Scientist: The target is the ATP synthase epsilon chain from unclassified Elusimicrobiota.

Target sequence: MKEKILLSIVTPEKGYLTEGKVDFVTLPALEGEMGILPGHISFVVHLKDGFLRYSSDGEEEMFAILGGFAQVDKNKVIVLAEGAELTKEIDEELARQEYQKAKDDLSKKGAAVDLDAANASLRRSSLRIKALELKGKIRRRKK

Starting minibinder: SKEMEQLQKMLMALEDMLVEAFNEKKAKGKAAEELLEKIDAAFKAAISFAENSESVSDSLVQTIKRGHRLYMKALN

The two are predicted to dock like this:
């Protein structure tokens, strides 16, 4: 019998994949990429900024994840992240514009700049750019 | 370690409550105040426990603290 993982990805803003059925999940754990299969014992994983991958019916999807933690319990995985975004939905031009604006805000706009917001924007846009680079490498492998 | 196992139990309970709160917010526009108070207390307890645990990294403590701030703001 095929066992499935019930995957939920939750951020402060909204939930994604509320108990979505997937075949496997790969988490961006602090010490490295960690694969989750059904039937694992219960534990919590500390996540870094990186990529969550999952497969559903032979199709792989990838989220860009801003760090947090994940609960793994038997066949359930709940990810609590600071931010999450499907990499296929990332707009390259917008990601680059956001990166440049965050850099400008951090370097010049001293008096009125919200440093926490600018740093968060830099984290988000940097990860988005990395996702686009990864997609380029995947396409090149096909030849 | 026993400290990480206890923290993991605390974080698992906290995660279940957070999912419940978001489901209530989705269904009713807001989570019950009693549930929000429990979540806030659970974050504070987990942070205090983690800060006093030798086997818990500062990075994990800071991640829990950021979660406390961000999730409580989002849930009101």
């Amino acid at each position: 019998m095929k066992e499935k993982i019930l995957l939920s990805i939750v951020t402060p803003e909204k939930g994604y994949l509320t108990e979505g059925k997937v075949d496997f999940v790969t988490l961006p754990a602090l010490e490295g990429e960690m694969g989750i299969l059904p039937g694992h014992i219960s534990f919590v994983v500390h996540l870094k900024d990186g990529f969550l991958r999952y497969s559903s019916d032979g199709e792989e999807e990838m989220f860009a994840i801003l760090g947090g933690f994940a609960q793994v319990d038997k066949n359930k995985v709940i990810v609590l992240a600071e931010g999450a975004e499907l990499t296929k939905e990332i707009d390259e031009e917008l990601a680059r514009q956001e990166y440049q604006k965050a850099k400008d805000d951090l370097s010049k706009k001293g008096a009125a700049v919200d440093l926490d917001a600018a740093n968060a924007s830099l984290r988000r846009s940097s990860l988005r750019i990395k996702a686009l680079e990864l997609k380029g490498k995947i396409r090149r492998r096909k030849k | 370690s026993k400290e990480m196992e206890q923290l993991q139990k605390m974080l698992m309970a906290l995660e279940d409550m957070l999912v419940e709160a978001f489901n209530e917010k989705k269904a009713k526009g807001k989570a019950a105040e009693e549930l929000l108070e429990k979540i806030d207390a659970a974050f504070k307890a987990a942070i205090s426990f983690a800060e006093n645990s030798e086997s818990v990294s500062d990075s994990l403590v800071q991640t829990i603290k950021r979660g406390h701030r961000l999730y409580m703001k989002a849930l009101n």

All structures and effects discussed here are predictions, and none rests on a binding measurement.

What does p.Glu15Asp + p.Leu60His do to the binder?

Colleague: It brings a large predicted loss. Glu15, in helix 1, lay against target Phe69, Gln71 and Leu80 and hydrogen-bonded to the Gln71 backbone, while Leu60, in helix 3, touched target His46. The variant cannot be placed reliably on the target, so neither its contacts nor each substitution's share is known.

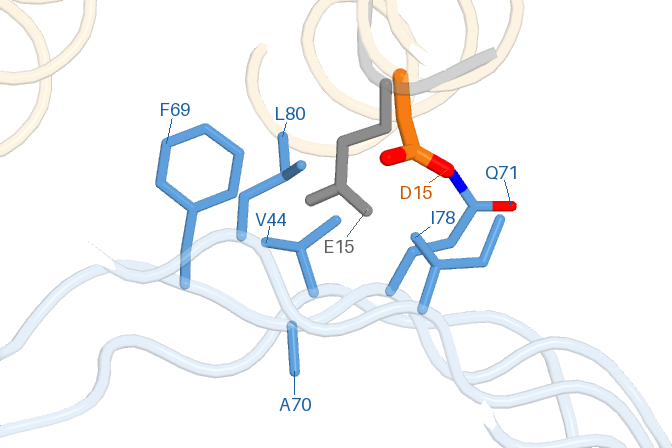
p.Glu15Asp, overlaid on the earlier pose near Phe69, Gln71 and Leu80, with the old side chain gray, the new one orange and target residues blue. Each close-up shows one of several predicted models, with close polar atoms joined by dashes; the text goes by what most predictions agree on, which may be fewer bonds.

Scientist: And p.Gly67Leu, in helix 3?

Colleague: It outperforms the start in silico and becomes the running best. Glycine made no lasting contact, whereas leucine reaches target Phe69, Leu80 and Glu82. It probably fills vacant space over a largely hydrophobic patch, and leucine also suits a helix better.

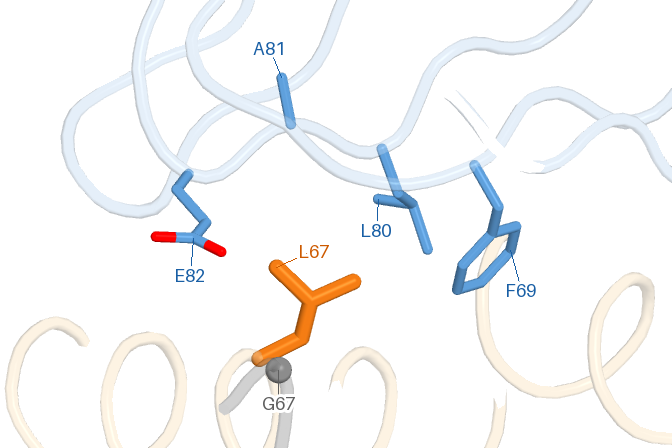
p.Gly67Leu with target Phe69, Leu80, Ala81 and Glu82.

Scientist: With Leu67 in place, what about p.Glu15Arg + p.Leu60Thr?

Colleague: That is far inferior by the score. Arg15 keeps the contact with target Ile78 but loses glutamate's hydrogen bond to Gln71, and Thr60 touches target Phe69 instead of His46. A charged group may sit poorly among these hydrophobic residues, though either substitution could be responsible.

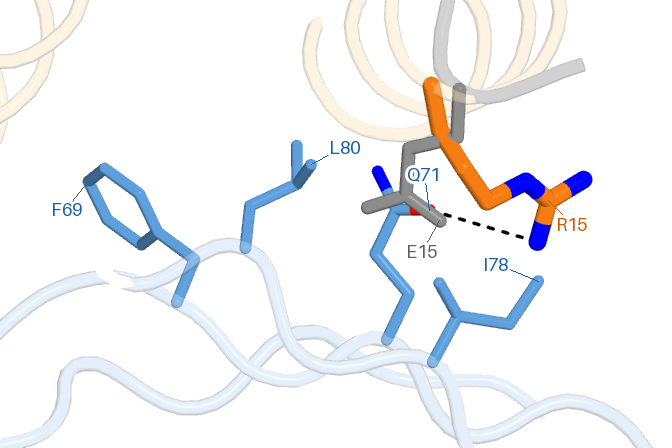
p.Glu15Arg with target Phe69, Gln71, Ile78 and Leu80.

Scientist: How does p.Phe22Pro + p.Leu70Phe fare?

Colleague: It underperforms the running best in silico. Position 22, in helix 1, loses its contact with target Pro12, while Phe70, in helix 3, adds Pro12 to leucine's contact with Glu82. Binder Tyr71 also loses a hydrogen bond to the target Ala81 backbone. Proline may disrupt the helix, but its effect is not isolated.

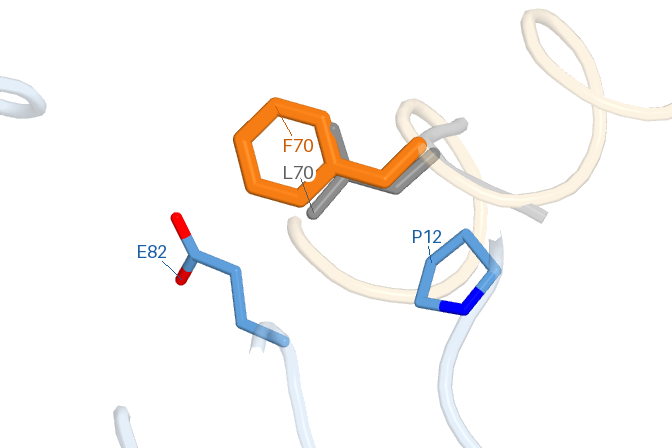
p.Leu70Phe with target Pro12 and Glu82.

Scientist: What comes of p.Gln8His + p.Arg66His?

Colleague: The score is about level, so neither is kept. His8, in helix 1, still touches target Ser42, Phe43 and Val44, and exchanges hydrogen bonds to the Phe43 and Val72 backbone for bonds to Gln71. In helix 3, His66 replaces a salt bridge to target Glu82 with a hydrogen bond, and removes a positive charge near target Arg123. These trades may balance.

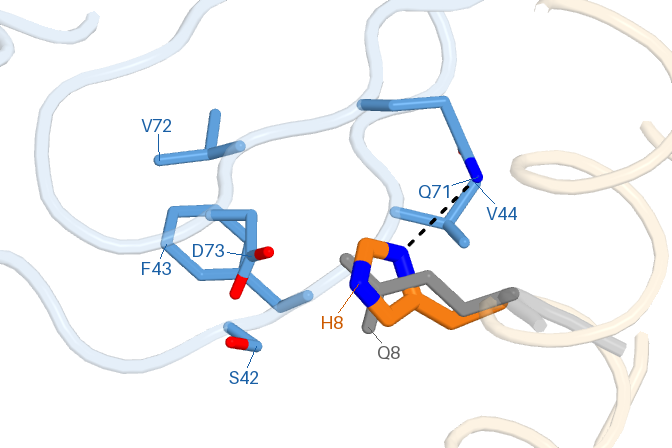
p.Gln8His with target Ser42, Phe43, Val44 and Gln71.

Scientist: What about p.Glu15Met?

Colleague: That gives a large predicted gain and a new running best. Glutamate hydrogen-bonded to target Gln71 and touched Ile78. Methionine spreads across Val44, Phe69, Ala70, Gln71, Ile78 and Leu80, and binder Val19 now meets Ile78 too. This patch of strands is mostly hydrophobic, so covering it without burying a charge probably outweighs the lost hydrogen bond.

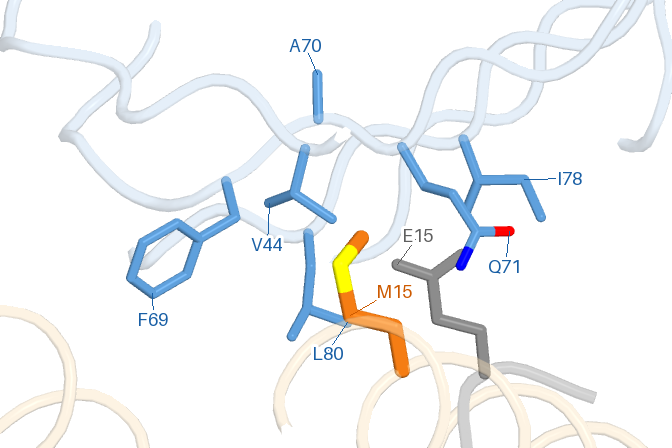
p.Glu15Met with target Val44, Phe69, Ala70, Gln71, Ile78 and Leu80.

Scientist: On top of Met15, what does p.Phe22His + p.Arg66Asp do?

Colleague: It is essentially neutral by the score and is set aside. His22 keeps the contact with target Val10 and swaps Pro12 for Lys14. Asp66 gives up the salt bridge and puts a negative charge beside target Glu82, though the repulsion from Arg123 disappears. The salt bridge seems dispensable, unless His22 compensates.

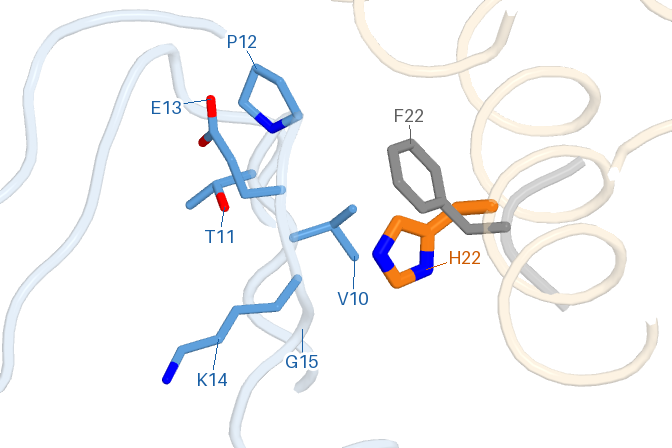
p.Phe22His with target Val10, Pro12 and Lys14.

Scientist: And p.Ala74Leu, near the end of helix 3?

Colleague: The variant underperforms heavily in silico. Both side chains touch target Pro12, and binder Phe22 gains a contact with target Lys14, so the contacts alone do not explain it. Leucine may be too bulky where the helix passes the Pro12 loop.

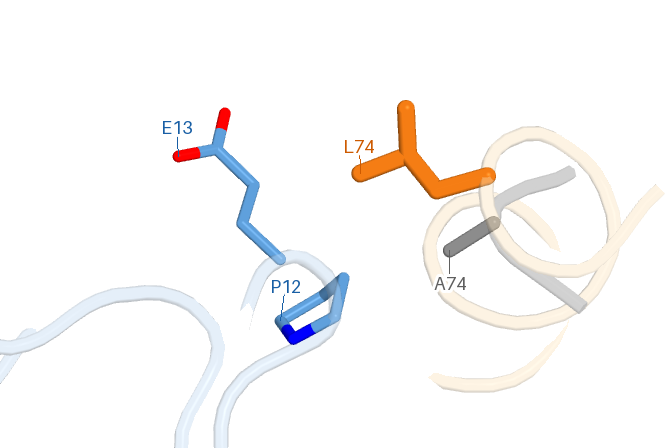
p.Ala74Leu with target Pro12 and Glu13.

Scientist: What happens with p.Gln8Leu?

Colleague: There is a predicted loss. Leucine still touches target Val44 but cannot make glutamine's hydrogen bond to its backbone, and binder Leu11 loses contact with Val44. Since histidine was tolerated in a pair, this position appears to prefer a side chain that can hydrogen-bond.

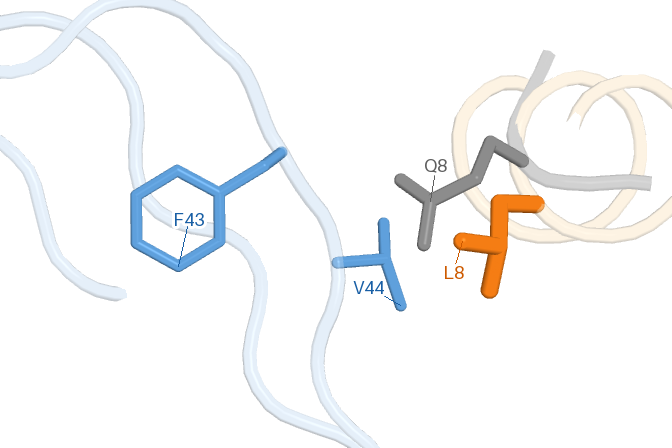
p.Gln8Leu with target Phe43 and Val44.

Scientist: How about p.Tyr71Asn, in helix 3?

Colleague: It is inferior by the score. Tyrosine hydrogen-bonded to the backbone of target Val10 and Ala81 while resting against Thr11, Pro12 and Leu80. Asparagine keeps only the Pro12 contact, presumably because it is too short to reach the strands.

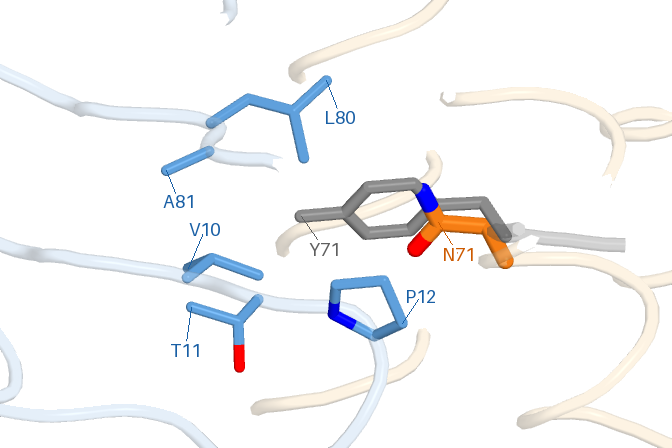
p.Tyr71Asn with target Val10, Thr11, Pro12, Leu80 and Ala81.

Scientist: What about p.Met15Ile + p.Leu18Ile, both in helix 1?

Colleague: The pair outperforms the running best in silico and replaces it. Ile15 touches only target Gln71 and Ile78, a smaller footprint than methionine's, and Ile18 meets target Leu80 as leucine did. The contacts do not account for the gain. Less flexible hydrophobic side chains may fit more snugly, but neither can be credited alone.

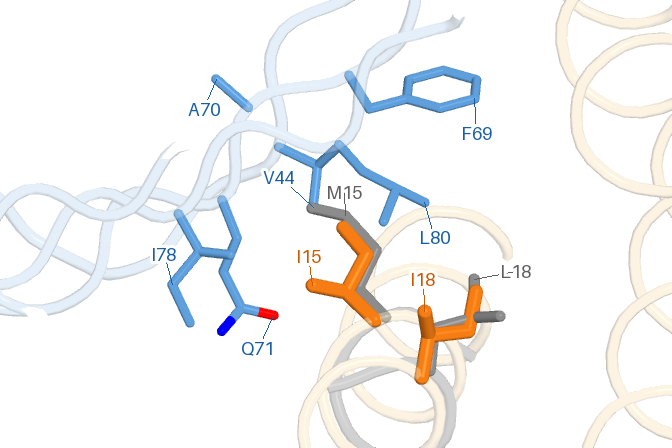
p.Met15Ile + p.Leu18Ile with target Gln71, Ile78 and Leu80.

Scientist: With both isoleucines carried forward, what does p.Met12His do?

Colleague: The prediction hardly moves, so methionine stays. His12, in helix 1, keeps the contact with target Gln71, adds a hydrogen bond to it through the binder's backbone, and reaches target Asp73. This more polar spot seems to accept either side chain.

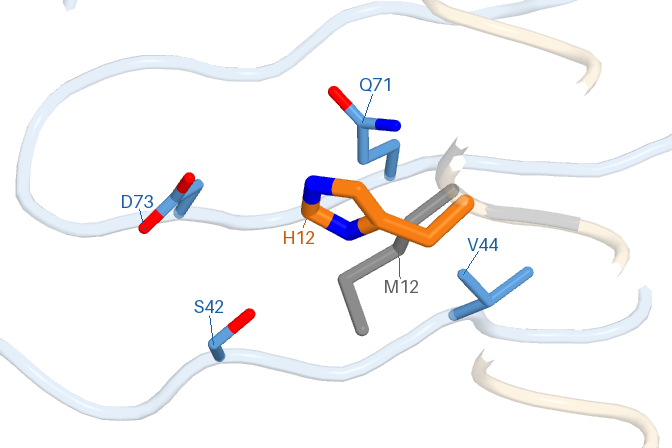
p.Met12His with target Gln71 and Asp73.

Scientist: And p.Asp16Arg, a turn further along?

Colleague: It ties with the running best in silico and is not adopted. Aspartate hydrogen-bonded to target Gln71, which arginine only grazes, and binder Ile15 loses contact with target Ile78. That hydrogen bond apparently contributes little.

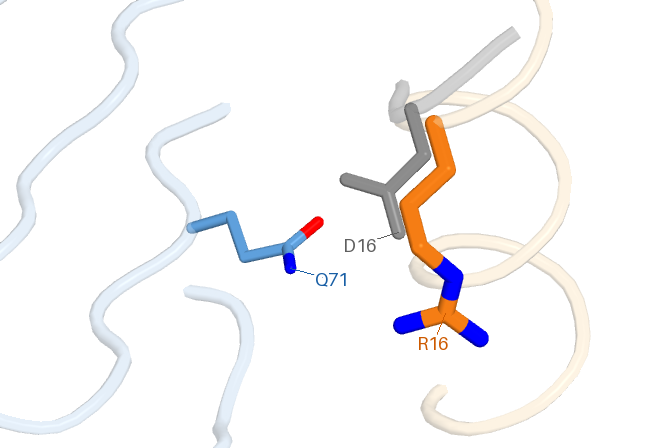
p.Asp16Arg with target Gln71.

Scientist: What is the result of p.Leu60Phe?

Colleague: There is no real predicted change, and leucine remains. Both residues lie against target His46 and Phe69, so the aromatic ring seems to fit without finding any new partner.

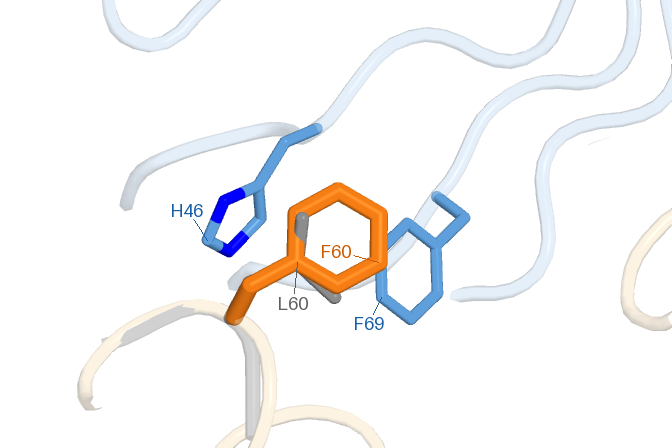
p.Leu60Phe with target His46 and Phe69.

Scientist: How does p.Thr63Asn, in helix 3, compare?

Colleague: It shows a predicted loss. Threonine hydrogen-bonded to target His46 and nestled against His46, Gly68 and Phe69. Asparagine loses that bond and merely brushes the area. Polarity alone seems insufficient, and threonine's compact pairing of hydroxyl and methyl probably matches the site better.

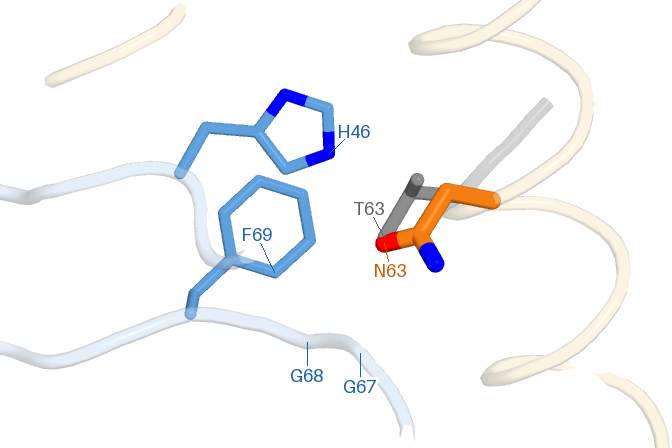
p.Thr63Asn with target His46, Gly67, Gly68 and Phe69.

Scientist: What about p.Ile18Tyr?

Colleague: It is markedly inferior by the score. Tyrosine keeps the contact with target Leu80 and adds Val10, but binder Phe22 leaves target Pro12 for Lys14 and Gly15. The large ring probably crowds the interface and displaces its neighbour.

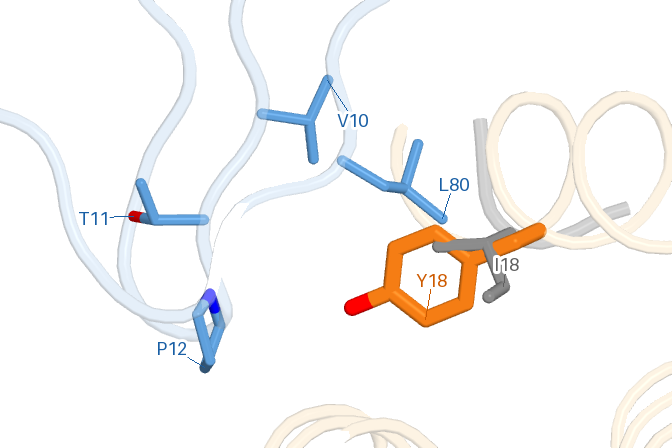
p.Ile18Tyr with target Val10, Pro12 and Leu80.

Scientist: And the combination p.Ile18Tyr + p.Tyr71Arg?

Colleague: It underperforms the running best in silico, though less severely than Tyr18 alone. Tyr18 now touches target Thr11, Pro12 and Leu80, the residues Tyr71 used to cover. Arg71 hydrogen-bonds to the Pro12 backbone, replacing tyrosine's bonds to Val10, Thr11 and Ala81, and binder Phe22 and Ala74 both lose Pro12. Removing one ring may make room for the other without restoring the fit.

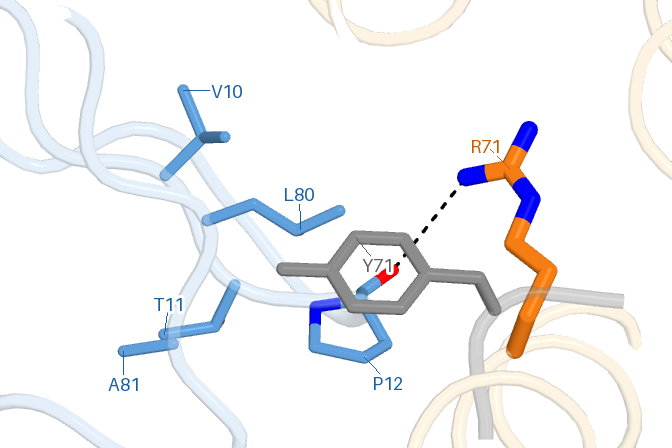
p.Tyr71Arg with target Val10, Thr11, Pro12, Leu80 and Ala81.

Scientist: What does p.Ile18Gln + p.Arg66Met give?

Colleague: It gives a predicted loss. Gln18 still touches target Leu80, and Met66 touches Glu82 without a salt bridge. Binder Phe22 slips off target Pro12, and binder Leu67 off Glu82. Other pairs tolerated losing Arg66, so a polar amide against Leu80 is the likelier cause, though that is an inference.

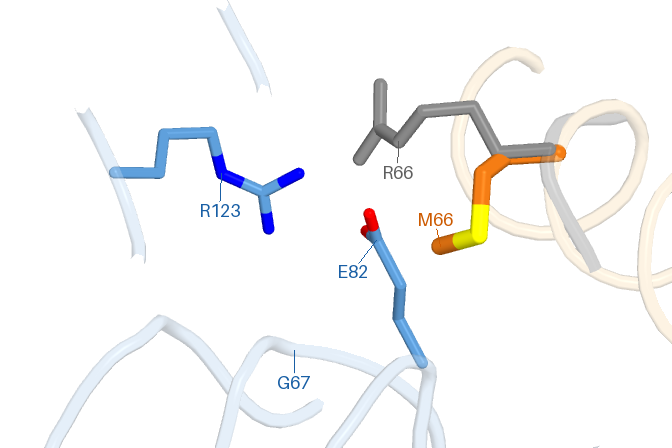
p.Arg66Met with target Gly67, Glu82 and Arg123.

Scientist: And p.Leu70Val?

Colleague: It performs about equally in silico, so leucine is retained. Valine keeps the contact with target Glu82 and also touches Pro12, which suggests a smaller hydrophobic side chain suffices here.

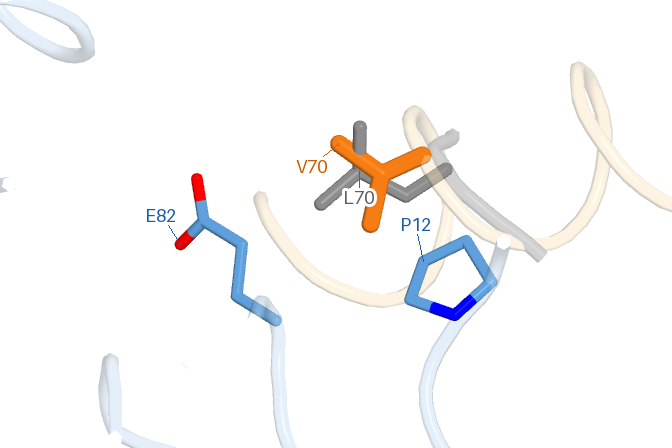
p.Leu70Val with target Pro12 and Glu82.

Scientist: Which design is best overall?

Colleague: The one carrying p.Glu15Ile + p.Leu18Ile + p.Gly67Leu. It is far superior to the start by the score, and its interface is predicted with confidence.

Final sequence: SKEMEQLQKMLMALIDMIVEAFNEKKAKGKAAEELLEKIDAAFKAAISFAENSESVSDSLVQTIKRLHRLYMKALN

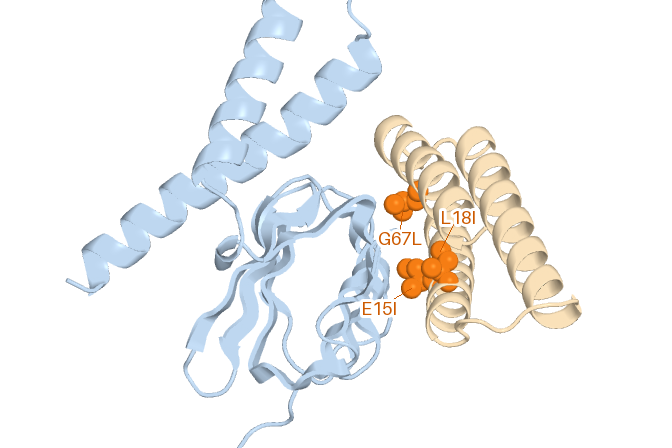
The whole final complex, with the target pale blue, the binder pale orange and the side chains that differ from the start as orange spheres.

Scientist: What does this target want from a binder?

Colleague: The predictions favor hydrophobic side chains from helices 1 and 3 covering the target's strands around Val44, Phe69, Ile78 and Leu80. That means isoleucine or methionine at binder position 15, isoleucine or leucine at 18, and leucine at 67, supported by Leu11 and Val19.

Around that core they favor well-placed hydrogen bonds: binder Gln8 to the target Val44 backbone, Thr63 to target His46, and Tyr71 to the target backbone at Val10, Thr11 and Ala81. Binder Phe22 and a small Ala74 flank target Pro12. Positions 12, 16, 60, 66 and 70 each tolerate some change, and the salt bridge to target Glu82 appears optional.

They argue against charge at 15, extra bulk at 18 or 74, and losing the hydrogen bonds at 8, 63 or 71. Proline at 22 and glutamine at 18 also look unfavorable, though each appears only in a pair.